The target was a YopX protein domain-containing protein, and the sequence used may be one domain of it. The binder was an antibody Fv, with a heavy-chain variable domain (HC) and a light-chain variable domain (LC). Residues are numbered sequentially along each chain.

Target sequence: MMKVIRTPEKLDAFEWTGSTETYKKMKELSSDCKDKLYMRDGQLVVYDYMFEEEQNVEFGDFIVFEDDRIEICKPFIFDILYEEVSND

Starting design, HC and LC: VH: QVQLVESGGGVVQPGRSLRLSCAASGFTVKNKPIHWVRQAPGKGLEWVALIVTNPGKTYYADSVKGRFTISRDNSKNTVYLQVNTLRAEDTALYYCARLIDFESKSAFNALKYWGQGTLVTVSS VL: QSVLTQPPSVSAAPGQMVTISCSGSSSNIGGYAVSWYQHLPGTAPKLLIYDNNKRPSGIPDRFSGSKSGTSVTLGITGLQTGDEADYYCGTYDDKLNALVFGGGTKLTVL

Predicted structure:
């Protein structure tokens, strides 16, 4: 019986700084999630899969895309969980 | 086996400095976040600092911000905590700690591996 | 004073069961997974529970954890004299941007 490990999966992530360009990129990237990410009253709102509810995104937070799921991640937590890799 | 061994503690006067070391074996410190946690005499555990794998990224408790500096020497597989401008309230047993190898992202705060601690006593 | 509140002490006889509570807020327990630690002074703290209710390898199933809202509970059944220790809850607090621990609970086995 062989045991195998799965190669780590690369995920797309964005730091939220209030940029319109970043918002547009997230909407285009998240075609399966587009109804879960939108602007409301000048704030970015995300349906966070882990909390199962809509959350306001604070400046400096990261938005992480995994399949059809979106997660908001505090910079402290993001720096623990993820390592930035090249797009190659 | 994952092991962490702290050293560099001692008795020092207020206002002085020490460099604490956290020597790791069984894993590479470049690849794992390392925390420092302390316990003052008769008190509970207090989180102090974090260095993550991303270069230059560090986090500190408000009580030590601006006075303590965490760093890493990958060639020695060692994390350091430079403790400057020491005060009486910094007297504590200082531990370094590493996260459990997690299966779930929610386990990002679970400290499984700890050293034995190194004692810092700030005394006149 | 910690943002996580634990009773200072609890006690029970060998073989009995005890629970240790830890109360916080939406900025910590309400939003993030909780760990529990056993600590004998002079030794390293030992991770008992992570992710609210999971046991690392080597922790017996008489230790359990649960979470409700902004509170968590450590349960210990079949108490042994070797369980006398300080117990800490710990998690992340997003207002402090830091890991936080409860003040600790001393368990006495009588």
């Amino acid at each position: 019986m062989m045991k195998v490990i799965r190669t780590p999966e690369k995920l797309d992530a964005f730091e939220w700084t209030g940029s319109t360009e970043t918002y547009k990129k997230m909407k285009e990237l998240s075609s399966d999630c587009k109804d879960k990410l939108y602007m409301r009253d000048g704030q970015l709102v995300v349906y966070d899969y882990m909390f199962e509810e809509e959350q306001n995104v604070e400046f400096g937070d990261f938005i992480v895309f995994e399949d059809d799921r979106i997660e908001i991640c505090k910079p402290f937590i993001f720096d623990i969980l993820y390592e930035e890799v090249s797009n190659d | 086996q994952v092991q962490l061994v702290e050293s560099g503690g001692g008795v020092v006067q207020p206002g002085r400095s020490l460099r604490l070391s956290c020597a790791a074996s069984g894993f590479t410190v470049k690849n794992k976040p390392i925390h420092w946690v302390r316990q003052a005499p008769g008190k509970g555990l207090e989180w102090v600092a974090l260095i993550v794998t991303n270069p230059g990224k560090t986090y500190y408790a408000d009580s030590v911000k601006g006075r303590f500096t965490i760093s890493r020497d990958n060639s020695k597989n060692t994390v350091y905590l430079q403790v400057n401008t020491l005060r009486a309230e910094d007297t504590a047993l200082y531990y370094c700690a590493r996260l459990i190898d997690f299966e779930s992202k929610s386990a990002f705060n679970a400290l499984k591996y700890w050293g034995q601690g190194t004692l810092v006593t700030v005394s006149s | 004073q910690s943002v996580l509140t634990q009773p200072p002490s609890v006690s029970a006889a060998p073989g009995q069961m005890v629970t240790i509570s830890c109360s916080g807020s939406s900025s910590n327990i309400g939003g993030y997974a909780v760990s529990w630690y056993q600590h004998l002074p002079g030794t390293a703290p030992k991770l008992l529970i992570y992710d609210n209710n999971k046991r690392p390898s080597g922790i017996p199933d008489r230790f359990s954890g649960s979470k409700s809202g902004t509170s968590v509970t450590l349960g210990i059944t079949g108490l042994q004299t070797g369980d006398e220790a300080d117990y800490y809850c710990g998690t992340y607090d997003d207002k402090l941007n830091a890991l936080v621990f409860g003040g600790g609970t001393k368990l006495t086995v009588l």

All structures and binding outcomes described here were computed, not measured.

The starting design sat mainly on a helical stretch of the target running from P75 to L81, with further contacts to the neighboring strand residue E71 and loop residue K74. This surface was mixed: F76, I77, I80 and L81 were nonpolar, D79 and E71 were acidic, and K74 was basic.

The heavy chain covered most of it. HC P33, W47, L50 and V52 packed against the helix, chiefly on F76 and I80, with V52 also touching D79. HC K57 lay against D79, and HC Y59 packed on F76 and D79 while hydrogen-bonding to D79 and to the backbone of P75. In CDR-H3, HC F102 contacted L81, HC K105 formed a salt bridge with E71, and HC F108 packed on I77, I80 and L81. The light chain closed around F76 through LC Y92, N97 and L99. LC Y92 also reached K74 and I77, and LC Y32 contacted I77.

Each design below was compared with the best design up to that point, called the parent.

### Design 1: HC N31->S, HC F108->Y, LC N97->M

Predicted engagement of the target by the HC N31->S, HC F108->Y, LC N97->M variant clearly intensified, and it became the new parent. HC Y108 kept its packing on I77 and L81 but gave up I80. LC M97 stayed on F76, as N97 had, and HC residue 31 had no steady target contact before or after. Elsewhere, LC D94 gained a salt bridge with K74, LC Y32 reached K74, and HC N54 hydrogen-bonded to the backbone of E84. Tyrosine retains an aromatic ring while adding a polar group, which may have suited this mixed surface, but the gain could not be assigned to any single substitution.

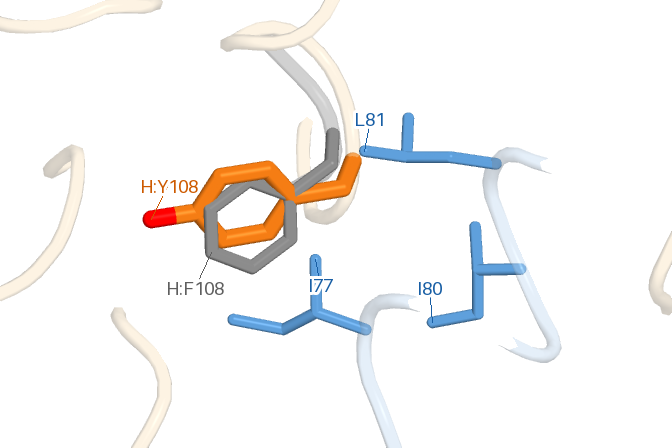
Close-up of HC F108->Y near target residues I77, I80 and L81, with the old side chain in gray, the new one in orange and the target's residues in blue. The close-ups each come from a single predicted structure, whose polar contacts are dashed; a bond that most other predictions lack is treated as absent in the text.

### Design 2: HC Y108->L

Once HC Y108->L was made, the predicted interaction with the target was severely undermined, so the parent was kept. Y108 had packed on I77 and L81, whereas L108 held only I77. The disturbance extended beyond this residue: HC K105 lost its salt bridge with E66 and its packing on R6, and the hydrogen bond from HC N54 to the backbone of E84 disappeared. Leucine is nonpolar but smaller than tyrosine and not aromatic, so the missing ring probably left the helix less well covered.

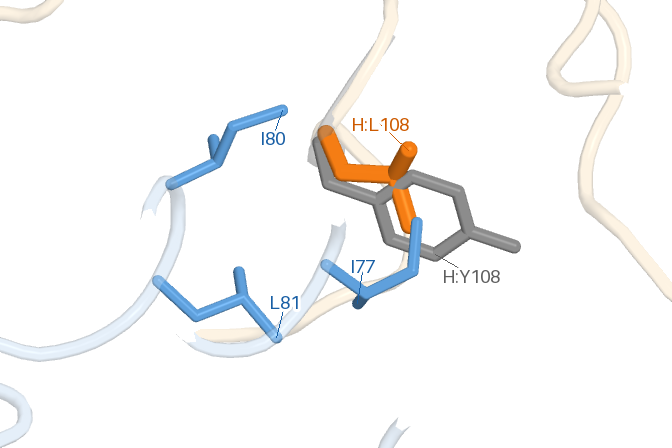
Close-up of HC Y108->L near target residues I77, I80 and L81.

### Design 3: HC V52->F, HC K105->G, LC D94->N

Relative to the parent, HC V52->F, HC K105->G and LC D94->N together made the predicted interaction with the target far weaker, and the parent stood. In the parent, HC V52 packed on D79 and I80. HC K105 formed salt bridges with E66 and E71 and packed on L81 and M50, despite having the like-charged R6 nearby. LC D94 paired with K74, with the like-charged E58 close by. The variant's binding pose was too uncertain for its new contacts to be read. Two of the substitutions removed charges that had opposite partners on the target, a plausible source of the loss, but the larger side chain at HC 52 could equally have contributed.

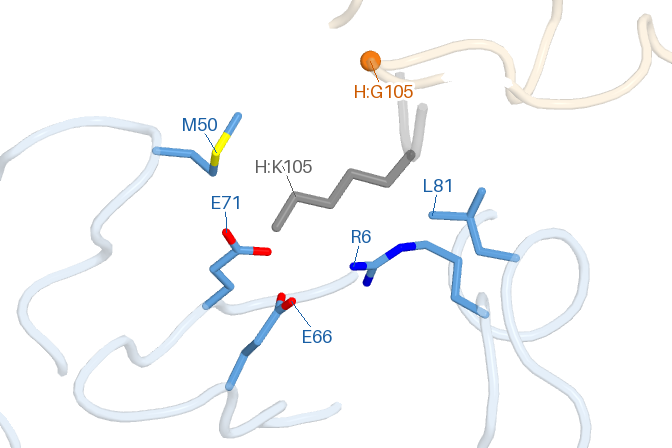
Close-up of HC K105->G, laid onto the earlier design's pose, near target residues R6, M50, E66, E71 and L81.

### Design 4: HC E103->D

Per the model, HC E103->D probably did not alter affinity for the target, and the parent was retained. Neither E103 nor D103 made a steady contact with the target. The one recorded change was elsewhere, where HC N54 lost its hydrogen bond to the backbone of E84. Aspartate keeps the negative charge of glutamate on a shorter side chain, so little change would be expected at a position that does not touch the target.

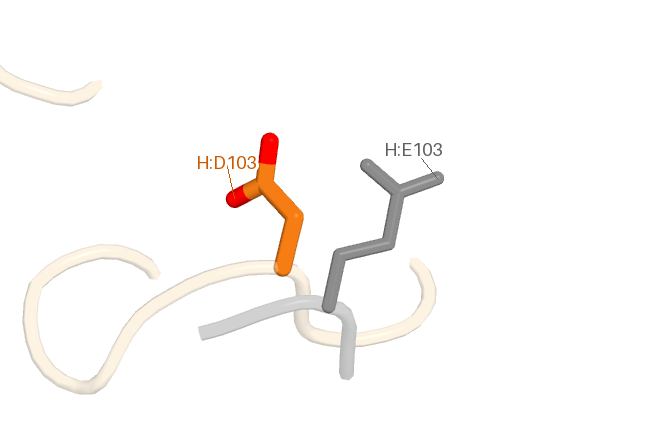
Close-up of HC E103->D, with no target residue close enough to be drawn.

### Design 5: HC K105->T, LC Y32->D, LC A98->M

With HC K105->T, LC Y32->D and LC A98->M in place, predicted binding to the target was clearly weaker than for the parent, which remained in use. HC T105 still packed on R6 and L81 but lost the salt bridges that K105 had made with E66 and E71. LC Y32 had packed on K74 and I77, while D32 only grazed I77. LC residue 98 made marginal contact with F76 in either form, and LC Y92 lost its contact with K74. Threonine carries no charge to pair with the acidic residues, which may explain part of the drop, although the loss of the aromatic ring at LC 32 was not tested separately.

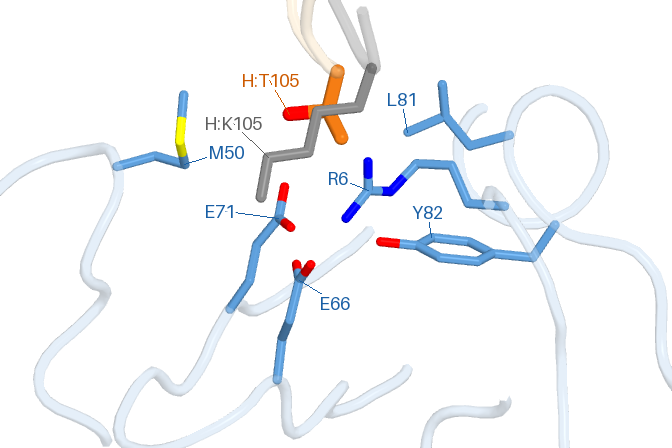
Close-up of HC K105->T near target residues R6, M50, E66, E71, L81 and Y82.

### Design 6: LC G30->R

The predicted affinity of the LC G30->R variant moved clearly upward, and the substitution was carried forward in a new parent. The contacts did not explain this. Neither G30 nor R30, in CDR-L1, made a steady contact with the target, and the only listed change was the loss of the hydrogen bond between HC N54 and the backbone of E84. The result therefore supports arginine at this position without showing how it helps.

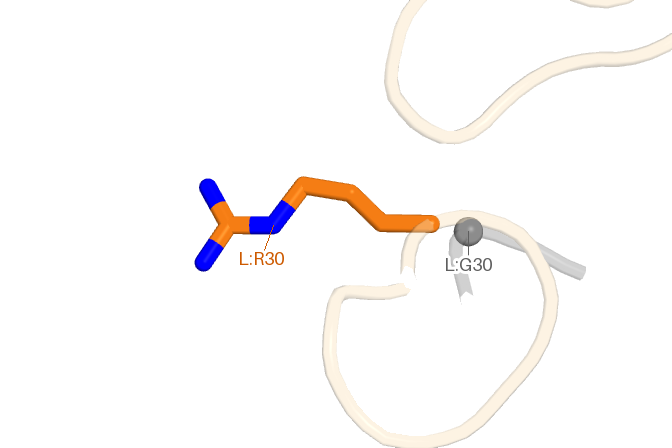
Close-up of LC G30->R, with no target residue close enough to be drawn.

### Design 7: LC G31->R

Predicted engagement of the target by the LC G31->R variant persisted essentially unchanged, and the parent was kept. This substitution placed a second arginine beside R30 in CDR-L1. Residue 31 had no steady target contact as glycine and gained none as arginine, and no other contact changed. The added charge and length apparently found no useful partner on the target.

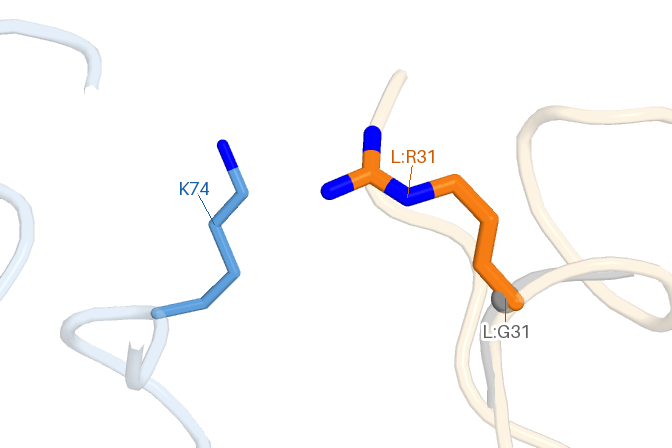
Close-up of LC G31->R with target residue K74.

### Design 8: LC M97->N

Once LC M97->N was made, the predicted interaction with the target was preserved at about the parent's level, and the parent kept its methionine. N97 packed on F76 just as M97 had, even though asparagine is smaller and more polar. The salt bridge between LC D94 and K74 was lost without a clear predicted penalty. Continued contact with F76 may be why this position tolerated such different side chains.

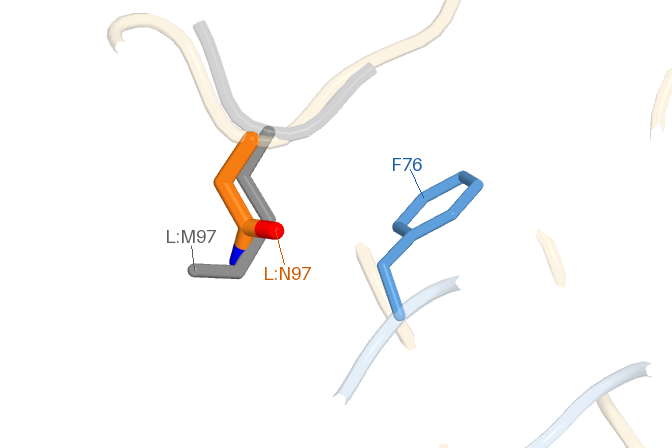
Close-up of LC M97->N near target residue F76.

### Design 9: HC K105->G, LC L96->R, LC M97->N

Relative to the parent, HC K105->G, LC L96->R and LC M97->N together made the predicted interaction with the target clearly weaker, and the parent stayed in place. HC K105 had packed on R6, E71 and L81 and formed salt bridges with E66 and E71, but G105 made only faint contact with R6 and L81. LC residue 96 had no steady contact before or after, and LC N97 still packed on F76. The LC D94 salt bridge with K74 was also lost. LC M97->N had been roughly neutral alone, so the missing lysine charge is a more likely contributor, though LC L96->R was not isolated.

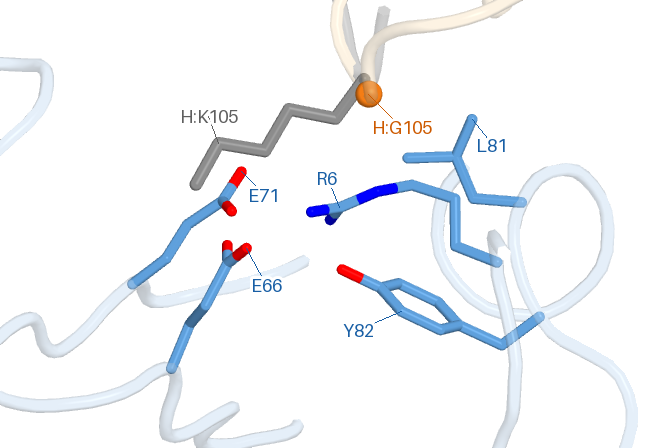
Close-up of HC K105->G near target residues R6, E66, E71, L81 and Y82.

### Design 10: HC V52->L

Per the model, HC V52->L probably lowered affinity for the target by a clear margin, and the parent was unchanged. L52 packed on D79 and I80, the same residues V52 had contacted, but HC P33 lost its packing on I80. Leucine is only slightly larger than valine and equally nonpolar, so the added bulk may have disturbed a closely fitted part of the interface.

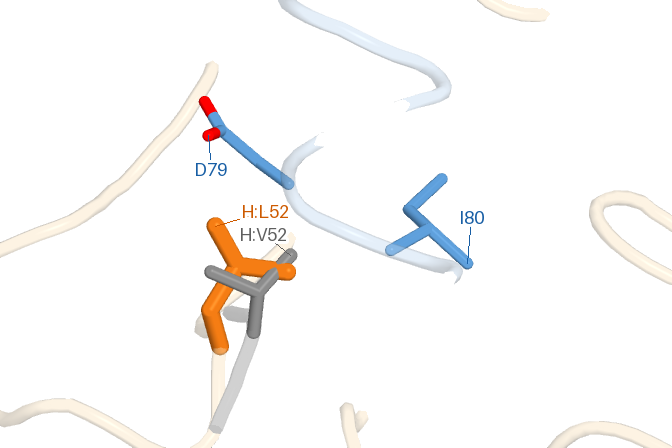
Close-up of HC V52->L near target residues D79 and I80.

### Design 11: HC Y59->V, LC Y92->N, LC A98->I

With HC Y59->V, LC Y92->N and LC A98->I in place, predicted binding to the target was far weaker than for the parent, which was retained. HC Y59 had packed on F76 and D79 and hydrogen-bonded to D79. LC Y92 had packed on K74, F76 and I77, while LC A98 had only brushed F76. The new pose could not be modelled with confidence, so the replacement contacts are unknown. Two aromatic side chains were removed together, which probably weakened the grip around F76, but their shares of the loss could not be separated.

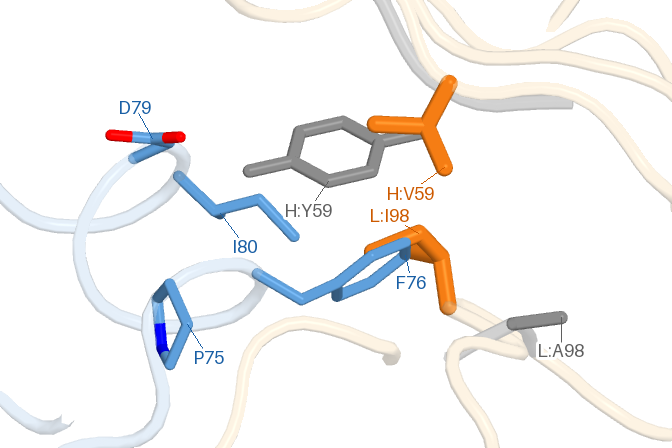
Close-up of HC Y59->V and LC A98->I, laid onto the earlier design's pose, near target residues P75, F76, D79 and I80.

### Design 12: HC N54->M, HC K57->N, LC M97->F

The predicted affinity of the HC N54->M, HC K57->N, LC M97->F variant stayed about level with the parent's, and none of the substitutions was carried forward. HC M54 gained packing on E83 and E84, where N54 had no steady contact. HC K57 had packed on D79 and formed a salt bridge with it, whereas N57 made a hydrogen bond to the same residue. LC F97 kept F76 and added P75. The hydrogen bond may have partly replaced the lost charge pairing, but small gains and losses could also have cancelled out.

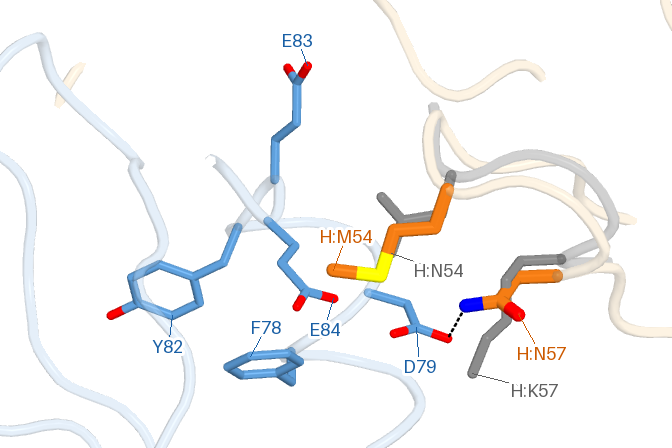
Close-up of HC N54->M and HC K57->N near target residues F78, D79, Y82, E83 and E84.

### Design 13: LC Y92->N

Predicted engagement of the target by the LC Y92->N variant clearly waned, leaving the parent in place. N92 still packed on F76 and I77 but no longer reached K74. Neighboring contacts also went: LC D94 lost its salt bridge with K74, and LC M97 and L99 lost their packing on F76. Asparagine is much smaller than tyrosine and has no ring, so it probably supported this side of the interface poorly.

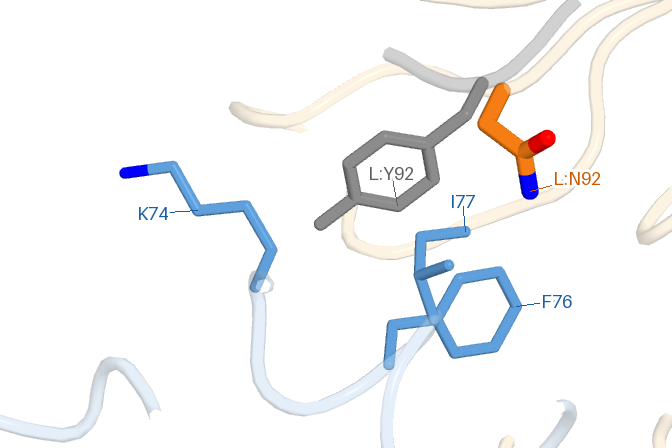
Close-up of LC Y92->N near target residues K74, F76 and I77.

### Design 14: HC Y108->F, LC R30->G, LC M97->N

Once HC Y108->F, LC R30->G and LC M97->N were made, the predicted interaction with the target was severely undermined, and the parent was kept. HC F108 packed on I77 and L81 and added I80, and HC Y59 gained a hydrogen bond to the backbone of P75. Against this, HC K105 lost its salt bridge with E66, and LC Y32 and D94 lost their contacts with K74. LC residue 30 touched nothing steadily in either form, and LC N97 stayed on F76. Extra nonpolar contact at HC 108 evidently did not compensate, and the missing tyrosine hydroxyl may have mattered, though the loss of R30 was not separated from it.

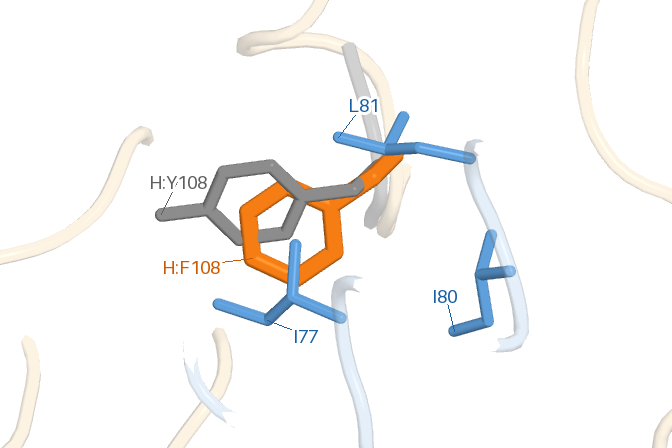
Close-up of HC Y108->F near target residues I77, I80 and L81.

### Design 15: LC Y92->Q

Relative to the parent, LC Y92->Q made the predicted interaction with the target far weaker, so Y92 was retained. Q92 packed on F76 and I77 but lost K74, and the salt bridge between LC D94 and K74 disappeared as well. Glutamine is longer than asparagine but likewise polar and without a ring, which suggests that reach alone could not replace the aromatic side chain.

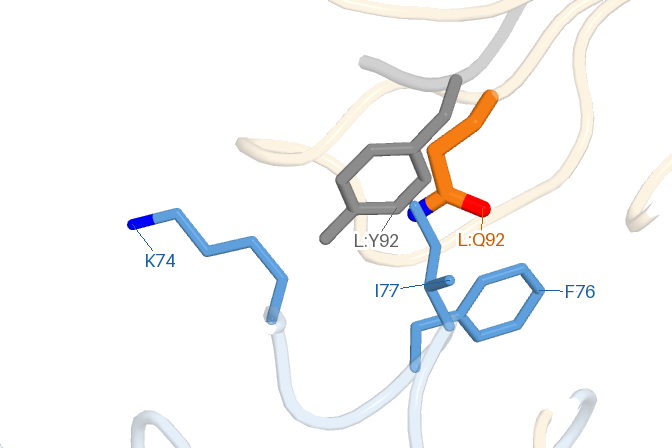
Close-up of LC Y92->Q near target residues K74, F76 and I77.

### Design 16: HC V52->D, HC Y108->T, LC Y92->F

Per the model, HC V52->D, HC Y108->T and LC Y92->F together probably lowered affinity for the target sharply, and the parent was unchanged. The parent's V52 packed on D79 and I80, its Y108 on I77 and L81, and its LC Y92 on K74, F76 and I77. No dependable pose was obtained for the variant. Aspartate at HC 52 would bring a negative charge toward the acidic D79, a likely source of repulsion, but the separate effects remained unresolved, including that of the ring-preserving LC Y92->F.

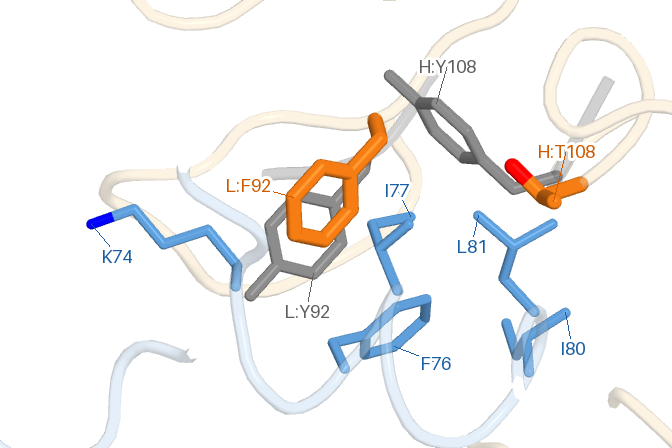
Close-up of LC Y92->F and HC Y108->T near target residues K74, F76, I77, I80 and L81.

### Design 17: HC T53->V, HC Y108->F, LC R30->G

With HC T53->V, HC Y108->F and LC R30->G in place, predicted binding to the target was clearly weaker than for the parent, which was kept. Several contacts were gained: HC V53 packed on E83, which T53 had barely met, HC F108 added I80, and HC N54 and Y59 hydrogen-bonded to the backbones of E84 and P75. LC Y32 and Y92, however, lost their packing on K74, and LC residue 30 again had no steady contact. As HC F108 and LC G30 appeared together here too, either reversion could have contributed to the drop.

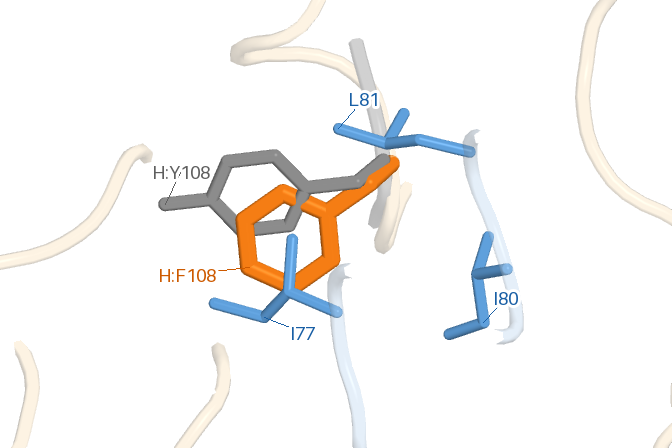
Close-up of HC Y108->F near target residues I77, I80 and L81.

### Design 18: LC D94->E

The predicted affinity of the LC D94->E variant was about level with the parent's, and D94 was retained. E94 still packed on K74, although the salt bridge was no longer recorded, and HC Y59 gained a hydrogen bond to the backbone of P75. Glutamate carries the same negative charge as aspartate on a longer side chain, so general attraction to K74 may have survived the change.

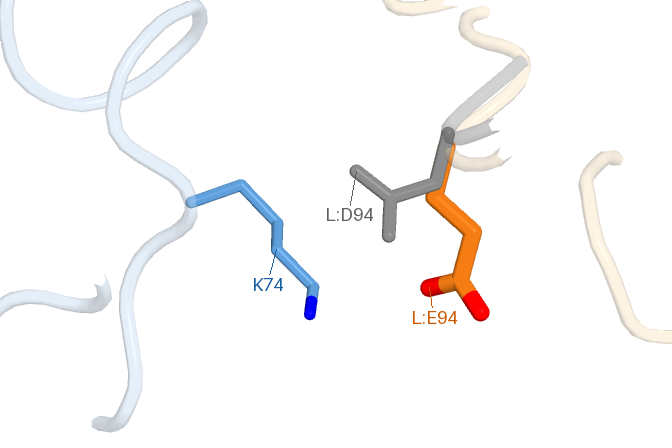
Close-up of LC D94->E near target residue K74.

### Final design and what the target favors

The overall best was design 6, which combined HC N31->S, HC F108->Y, LC N97->M and LC G30->R. It was predicted to bind far more strongly than the starting design, with moderate confidence in its modelled interface.

Final design, HC and LC: VH: QVQLVESGGGVVQPGRSLRLSCAASGFTVKSKPIHWVRQAPGKGLEWVALIVTNPGKTYYADSVKGRFTISRDNSKNTVYLQVNTLRAEDTALYYCARLIDFESKSAYNALKYWGQGTLVTVSS VL: QSVLTQPPSVSAAPGQMVTISCSGSSSNIRGYAVSWYQHLPGTAPKLLIYDNNKRPSGIPDRFSGSKSGTSVTLGITGLQTGDEADYYCGTYDDKLMALVFGGGTKLTVL

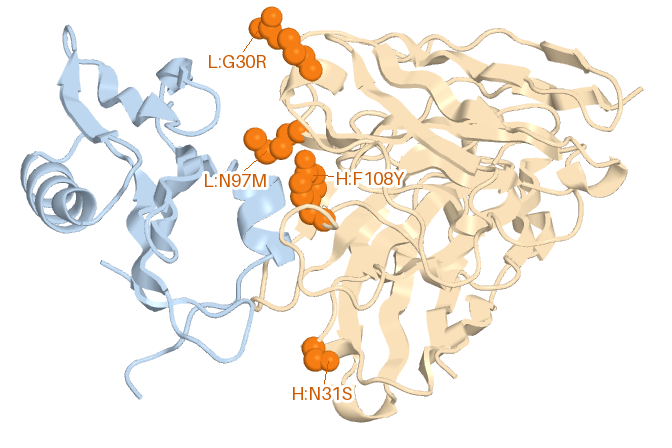
The whole final complex, with the target in pale blue, the binder in pale orange and the side chains that differ from the start shown as orange spheres.

The predictions favor a binder that covers the target's F76, I77, I80 and L81 while matching the charges around them. The clearest requirements were aromatic. At HC 108, tyrosine was favored: leucine alone was strongly unfavorable, and designs with phenylalanine or threonine also fell, though alongside other substitutions. At LC 92, tyrosine should be kept to span K74, F76 and I77, since asparagine and glutamine each weakened predicted binding alone. Phenylalanine there remains unresolved. HC Y59, which engages F76 and D79, also merits keeping, although it was replaced only in combination.

HC 52 favors compact, nonpolar valine against D79 and I80. Leucine alone was worse, and the designs with phenylalanine or aspartate fared worse still, with other changes present. At HC 105, lysine suits the acidic E66 and E71. Every design that replaced it with glycine or threonine weakened, but never as a single substitution. An acidic residue at LC 94 suits K74, where aspartate and glutamate performed similarly.

Other positions were more permissive. LC 97 accepted asparagine or methionine against F76, and phenylalanine was tolerated in a combination. Arginine at LC 30 was favored for reasons the contacts do not reveal, while arginine at LC 31 added nothing. The main things to avoid are losing the aromatic rings at HC 108 and LC 92, enlarging HC 52, and stripping the positive charge from HC 105. Extra contacts around E83 and E84 should not be counted as gains by themselves.